Side-chain changes in a nanobody against a DUF465 protein

The starting design is a 126-residue nanobody (VHH), modelled against a DUF465 domain-containing protein from Rhodocyclales. Every structure and binding effect described here is inferred by computation, not observed in an experiment.

Target: MSDMFEEAINLRHRLDVLRAEHRELDNAISRLSCAPDEDELAMRRLKKRKLIVRDRITLIERVLRPESPA

Starting nanobody: QVQLVESGGGLVQAGGSLRLSCAASGNTSGVVLVGWYRQTPGSQRELVATINLAIPDSAGNTNYVDSVKGRFTISGDNAKNTVYLQMSSLKPEDTAVYYCNLEKLDLELVRLYEYWGQGTQVTVSS

Co-folded model of the target and the binder:
């Protein structure tokens, strides 16, 4: 039986990991765009992954932030 | 899929106490928010209390509607996949069907899913 509290508690750690991944994807995209023999498919895969990671970050940030900041 | 089963409702005299339970079963990975809502005939469901499981208890992870503050307490039991609503100093206006609501985060699909229980009746007599 899964413990639903265990996964939820780890969301801050997962957010840190995703933020680091987002930065690494930015760096990889920068390096690839400066190369003379640019691989267009690799660039599109990196950009697609970056969007997914950004959307995941946004979703976790929404969950960790109270909806009514009064 | 997640199934929610509420229990602990019933008939109680004004000033009395009840503890509602919301037991979650099925694929409970990714649950982040659990709440209690209540509804009387002819009205919309009203939020009563929430607990955000992604926030530590010490950082303030519960929220209550003003009419129940100081009387109701929401809490969780890690070992039982269960969230409770401890209701004290009950008043006739607390009479309603109480529903458990659960939000589940799926990071792979970037989605929040919402699940409801079938409800438990609480009746507070004068």
């Amino acid at each position: 039986m899964s413990d639903m509290f265990e996964e939820a508690i780890n969301l801050r750690h997962r957010l840190d990991v995703l933020r680091a991944e987002h930065r690494e994807l930015d760096n990889a995209i920068s390096r690839l765009s400066c190369a003379p023999d640019e691989d267009e498919l690799a660039m599109r895969r990196l950009k697609k992954r970056k969007l997914i990671v950004r959307d995941r970050i946004t979703l976790i940030e929404r969950v960790l932030r109270p909806e009514s900041p009064a | 899929q997640v199934q929610l089963v509420e229990s602990g409702g019933g008939l109680v005299q004004a000033g009395g106490s009840l503890r509602l339970s919301c037991a979650a079963s099925g694929n409970t990975s990714g649950v982040v928010l659990v709440g209690w809502y209540r509804q009387t005939p002819g009205s919309q469901r009203e939020l009563v209390a929430t607990i955000n499981l992604a926030i530590p208890d010490s950082a303030g992870n519960t929220n209550y509607v003003d009419s129940v503050k100081g009387r109701f307490t929401i809490s969780g039991d890690n070992a039982k996949n269960t969230v409770y609503l401890q209701m004290s100093s009950l008043k006739p206006e607390d009479t309603a069907v109480y529903y458990c609501n659960l939000e589940k985060l799926d990071l792979e699909l970037v989605r929040l899913y919402e699940y409801w229980g079938q409800g438990t009746q609480v009746t507070v007599s004068s």

Residues are numbered sequentially along each chain, not by an antibody scheme. The nanobody's CDR3 loop lies against a helical surface formed by the target's Leu11, Asp55, Arg56, Leu59 and Ile60. CDR1, CDR2 and nearby framework residues meet Met4 and Phe5 in the target's N-terminal loop, along with the helical residues Glu7, Ala8 and Val63. Each variant makes one change to the nanobody and is compared with the baseline, the best design so far.

Problem. Leu107 in CDR3 packs against the target's Arg56 and Ile60, and a backbone hydrogen bond also links it to Arg56. If I introduce Leu107Glu, does predicted binding go down?

Solution. Yes, it drops, and the variant has no reliable modelled pose. Glutamate might seem a good partner for arginine, but it probably pays too much for burying its charge beside Ile60. The baseline stays.

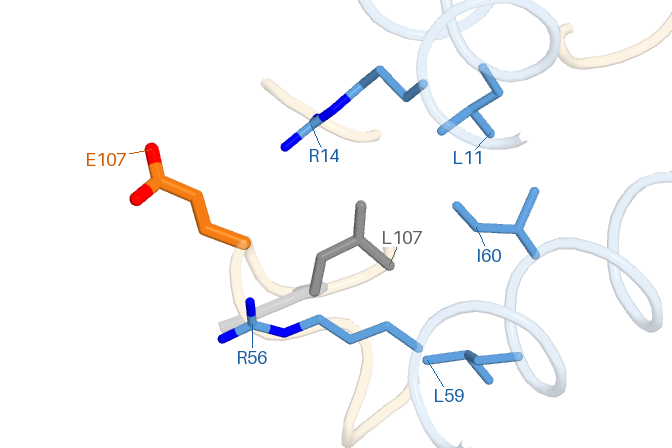
Leu107Glu laid onto the baseline pose near the target's Arg56 and Ile60, with the old side chain gray, the new one orange and target residues blue. Only one of the repeated predictions is pictured each time, with dashes for its possible hydrogen bonds; the text goes by what most predictions agree on, which may be fewer bonds.

Problem. Consider Leu107Ala, at the same contact with Arg56 and Ile60. Does it raise, lower or preserve predicted binding?

Solution. It lowers it, again leaving the placement uncertain. Alanine is nonpolar, but its single methyl group is probably too short to cover the surface that leucine does. Leucine stays.

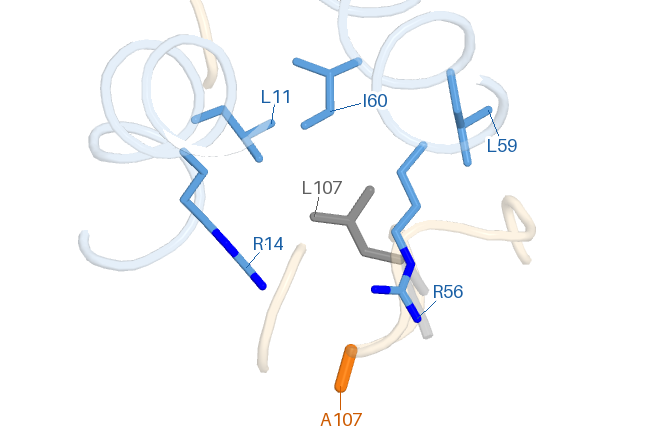
Leu107Ala laid onto the baseline pose near the target's Arg56 and Ile60.

Problem. Gly30 in CDR1 hydrogen-bonds through its backbone to the target's Glu7. Is predicted binding lower or higher after Gly30Ala?

Solution. Neither; it is essentially the same. Alanine only grazes Glu7, so the original hydrogen bond appears dispensable. With no gain, the change is not kept.

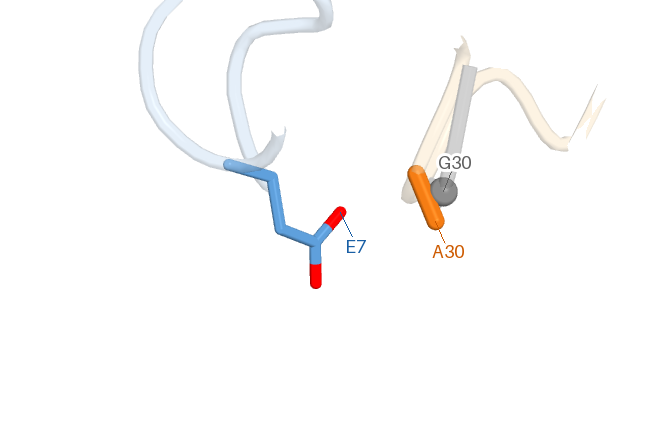
Gly30Ala beside the target's Glu7.

Problem. Leu105 in CDR3 rests on the target's Leu11 and Leu59. If I introduce Leu105Asp, does predicted binding go down?

Solution. Yes, it drops, and no convincing complex emerges. Aspartate resembles leucine in shape, but its carboxylate would give up water to face two leucines that cannot hydrogen-bond to it. The baseline is unchanged.

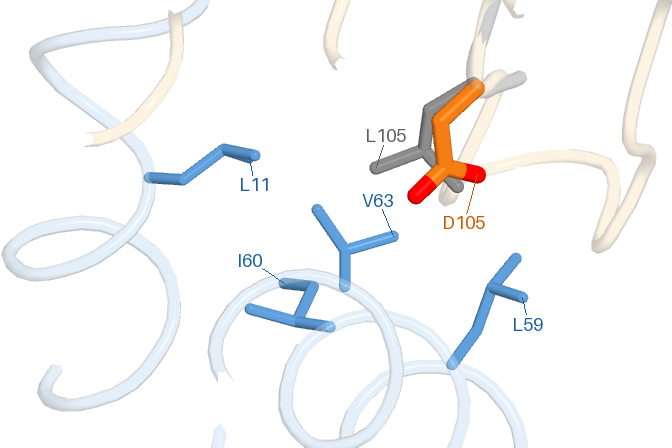
Leu105Asp laid onto the baseline pose near the target's Leu11, Leu59, Ile60 and Val63.

Problem. Consider Leu105Arg, which puts a positive charge at that contact with Leu11 and Leu59. Does it raise, lower or preserve predicted binding?

Solution. It lowers it, and the pose cannot be trusted. Since both charges fare worse, the likely requirement is a hydrophobic side chain. Arginine is discarded too.

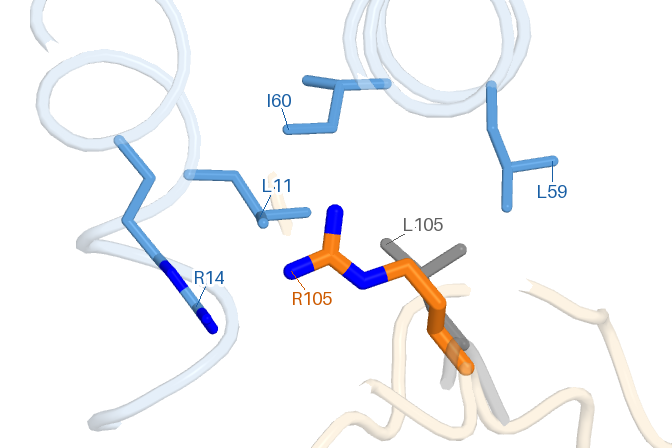
Leu105Arg laid onto the baseline pose near the target's Leu11, Arg14, Leu59 and Ile60.

Problem. Return to the nanobody's Leu107, which lies against Arg56 and Ile60. Is predicted binding lower or higher after Leu107Gln?

Solution. Lower, with no well-defined pose. Glutamine has length and no charge, yet it cannot stand in for leucine. Together with glutamate and alanine, it suggests that this position needs both bulk and nonpolar character. The baseline holds.

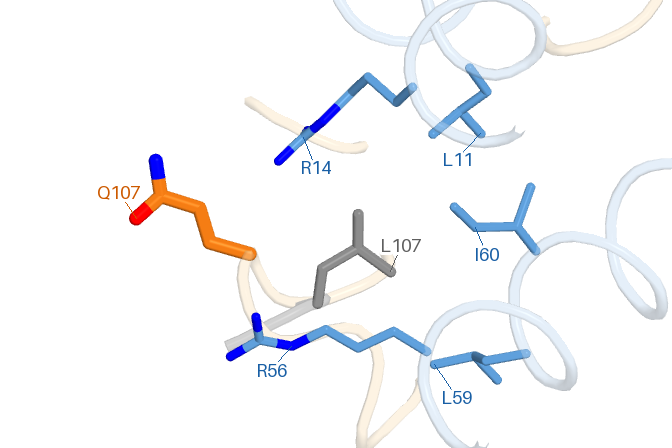
Leu107Gln laid onto the baseline pose near the target's Arg56 and Ile60.

Problem. Val32 in CDR1 packs against the target's Val63. If I introduce Val32Leu, does predicted binding go down?

Solution. Yes, it drops, and the nanobody's position becomes doubtful. Both side chains are hydrophobic, so shape is the likely issue: leucine reaches farther and may crowd a contact that valine already fills. Valine remains.

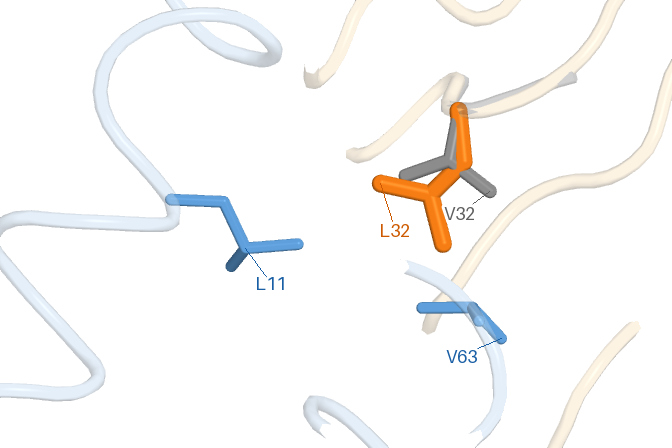
Val32Leu near the target's Leu11 and Val63.

Problem. Asn52 in CDR2 hydrogen-bonds to the backbone of the target's Val63. Consider Asn52Asp. Does it raise, lower or preserve predicted binding?

Solution. It lowers it, and the modelled arrangement is unreliable. Asparagine's amide can donate a hydrogen bond to a backbone carbonyl, whereas charged aspartate can only accept one. Losing that donor is a plausible cause, and the change is dropped.

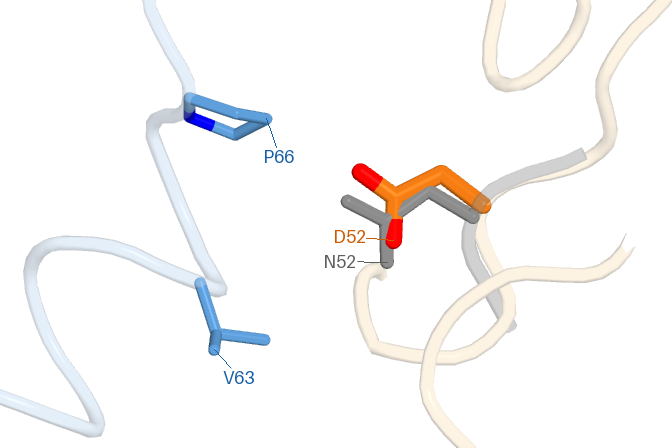
Asn52Asp near the target's Val63 and Pro66.

Problem. Val31 in CDR1 touches the target's Met4. Is predicted binding lower or higher after Val31Thr?

Solution. Neither; it is about the same. Threonine has nearly valine's shape and still packs on Met4, so this contact seems to tolerate a hydroxyl group. The baseline keeps valine.

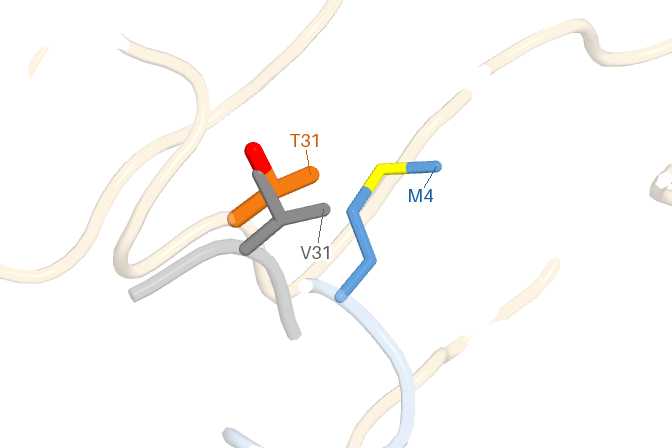
Val31Thr beside the target's Met4.

Problem. Glu108 in CDR3 forms both a salt bridge and a backbone hydrogen bond with the target's Arg56. If I introduce Glu108Ala, does predicted binding go down?

Solution. No, it holds steady. The salt bridge disappears while the backbone hydrogen bond survives. The charge pair evidently adds little, perhaps because water competes for both partners. Alanine brings no advantage and is not adopted.

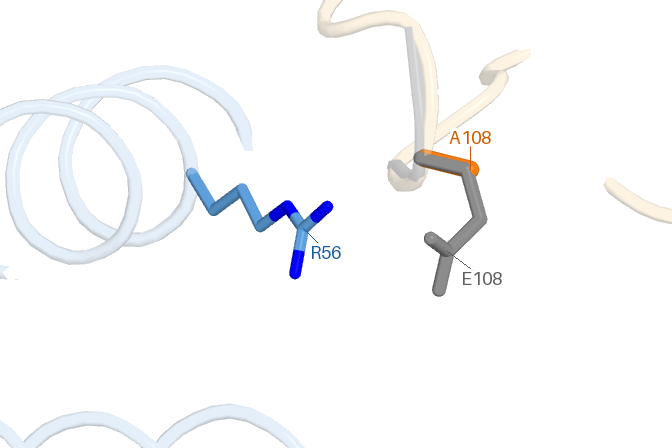
Glu108Ala beside the target's Arg56.

Problem. Consider Val31Ala, which shortens the CDR1 side chain touching the target's Met4. Does it raise, lower or preserve predicted binding?

Solution. It preserves it. Alanine still reaches Met4, although the nanobody's framework residue Asn81 no longer does. As with threonine, position 31 appears undemanding, and the baseline stands.

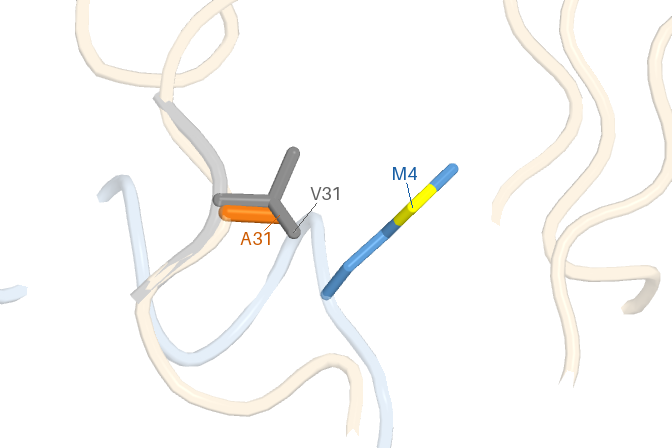
Val31Ala beside the target's Met4.

Problem. Val110 in CDR3 packs against the target's Asp55 and Leu59. Is predicted binding lower or higher after Val110Glu?

Solution. Lower, and no dependable pose is found. Although the target's Arg56 is nearby, glutamate would bring a negative charge close to Asp55 and remove nonpolar cover from Leu59. Either could explain the loss. Valine stays.

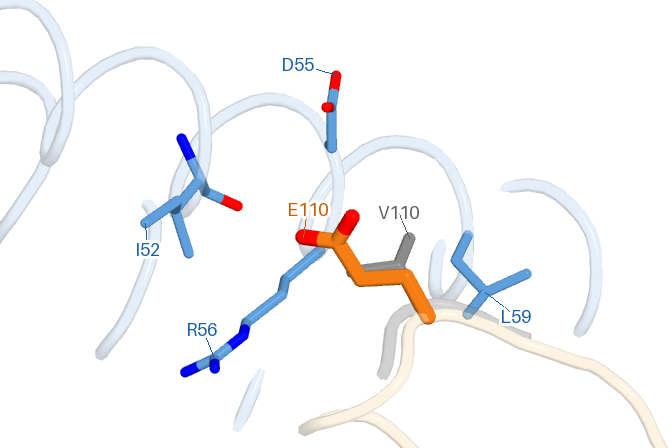
Val110Glu near the target's Ile52, Asp55, Arg56 and Leu59.

Problem. Ser58 in CDR2 has no consistent contact with the target. If I introduce Ser58Tyr, does predicted binding go down?

Solution. No, it holds steady. Tyrosine finds no lasting contact either, so its ring presumably has nothing on the target to pack against. The change is set aside.

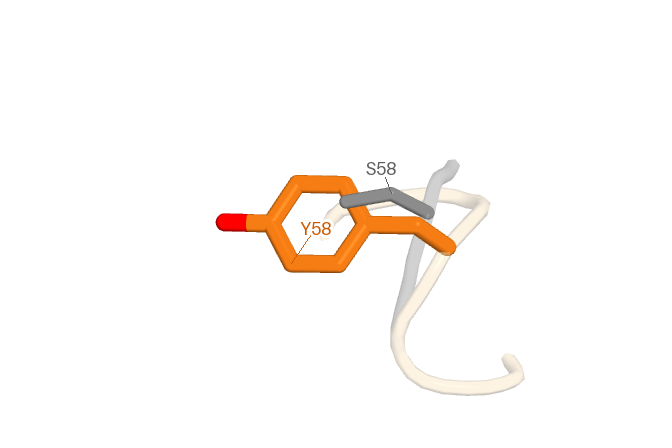
Ser58Tyr, with no target residue close enough to be drawn.

Problem. Consider Leu105Ile, at the CDR3 contact with the target's Leu11 and Leu59. Does it raise, lower or preserve predicted binding?

Solution. It raises it. Isoleucine keeps both contacts and adds the target's Val63, while the nanobody's Leu107 stops packing on Arg56. Unlike aspartate and arginine, isoleucine keeps the site hydrophobic, and branching closer to the backbone seems to fit it better. This variant becomes the baseline.

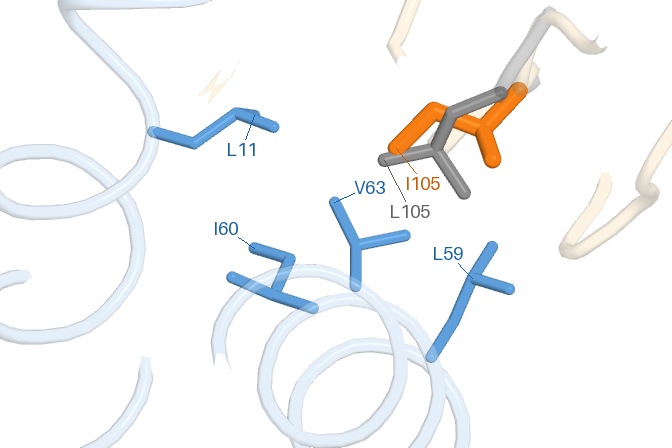
Leu105Ile among the target's Leu11, Leu59, Ile60 and Val63.

Problem. Leu33 in CDR1 makes no persistent contact with the target. Is predicted binding lower or higher after Leu33Lys?

Solution. Higher. Lysine forms a salt bridge with Glu67 in the target's C-terminal loop. Elsewhere, the nanobody's Ile55 gains packing on the target's Leu64, and its Leu53 loses contact with Met4. The new charge pair is the likely benefit, since it adds an interaction without replacing a hydrophobic contact at this position. Lys33 joins Ile105 in the baseline.

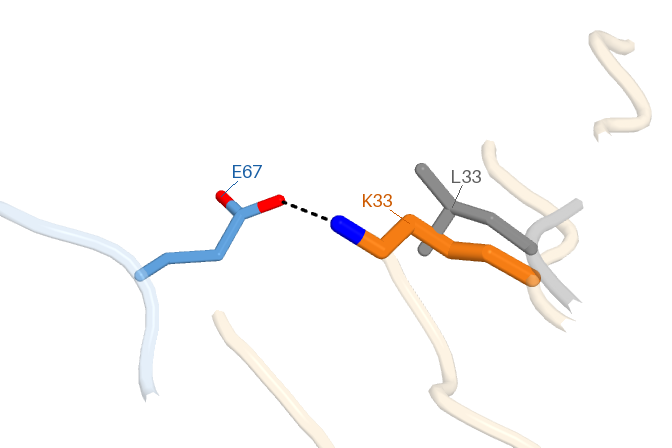
Leu33Lys beside the target's Glu67.

Problem. In this baseline, the nanobody's Leu107 packs on the target's Ile60 and retains its backbone hydrogen bond with Arg56. If I introduce Leu107Ile, does predicted binding go down?

Solution. No, it goes up. Isoleucine keeps those interactions and also packs against Arg14 and Arg56. The nanobody's Val110 gains contact with Arg56 too, while the Ile55 contact with Leu64 is lost. Isoleucine supplies the nonpolar bulk that glutamate, alanine and glutamine lack, and its shape may sit better along the arginines' hydrocarbon stems. The change is carried forward.

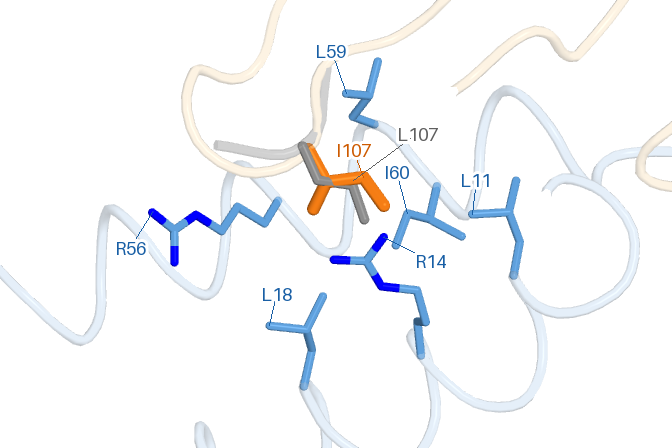
Leu107Ile among the target's Arg14, Arg56 and Ile60.

Problem. Leu53 in CDR2 packs on the target's Phe5 and, less consistently across models, on Met4. Consider Leu53Gly. Does it raise, lower or preserve predicted binding?

Solution. It raises it. Glycine itself only brushes Phe5, Ala8 and Ile9, but the nanobody's Val31, Val34 and Ile51 now all pack on Phe5, while framework Asn78 loses contact with it. Removing the leucine side chain probably opens room for the target's aromatic ring to settle among those hydrophobic residues. This change is kept.

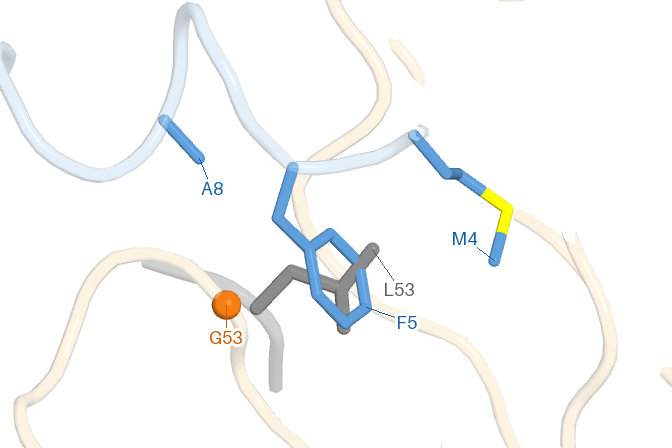
Leu53Gly near the target's Met4, Phe5 and Ala8.

The best design overall combines Leu33Lys, Leu53Gly, Leu105Ile and Leu107Ile. It is predicted to bind far better than the starting nanobody, and its interface is modelled with confidence.

Final nanobody: QVQLVESGGGLVQAGGSLRLSCAASGNTSGVVKVGWYRQTPGSQRELVATINGAIPDSAGNTNYVDSVKGRFTISGDNAKNTVYLQMSSLKPEDTAVYYCNLEKIDIELVRLYEYWGQGTQVTVSS

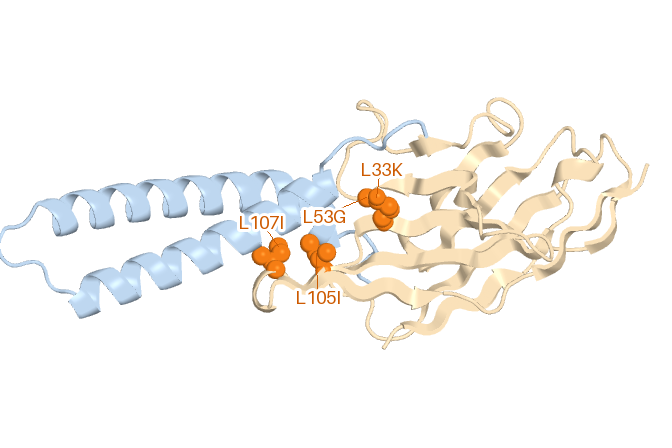
The whole final complex, with the target pale blue, the nanobody pale orange and the side chains that differ from the start shown as orange spheres.

Against this target, the predictions favor a hydrophobic CDR3 on the helical surface. Isoleucine at nanobody position 105 covers the target's Leu11, Leu59 and Val63, isoleucine at 107 lies against Arg56 and Ile60, and valine at 110 meets Asp55, Arg56 and Leu59. Backbone hydrogen bonds from 107 and 108 to Arg56 accompany this packing. They also favor a compact valine at 32 and an asparagine at 52 against the target's Val63, a lysine at 33 for Glu67, and a glycine at 53 that lets Val31, Val34 and Ile51 gather around Phe5.

The nanobody's positions 30, 31, 58 and 108 tolerate the changes tried without a predicted gain. The changes to avoid, on these predictions, are charge at 105, a polar or very small side chain at 107, an acidic residue at 52 or 110, and the longer leucine at 32.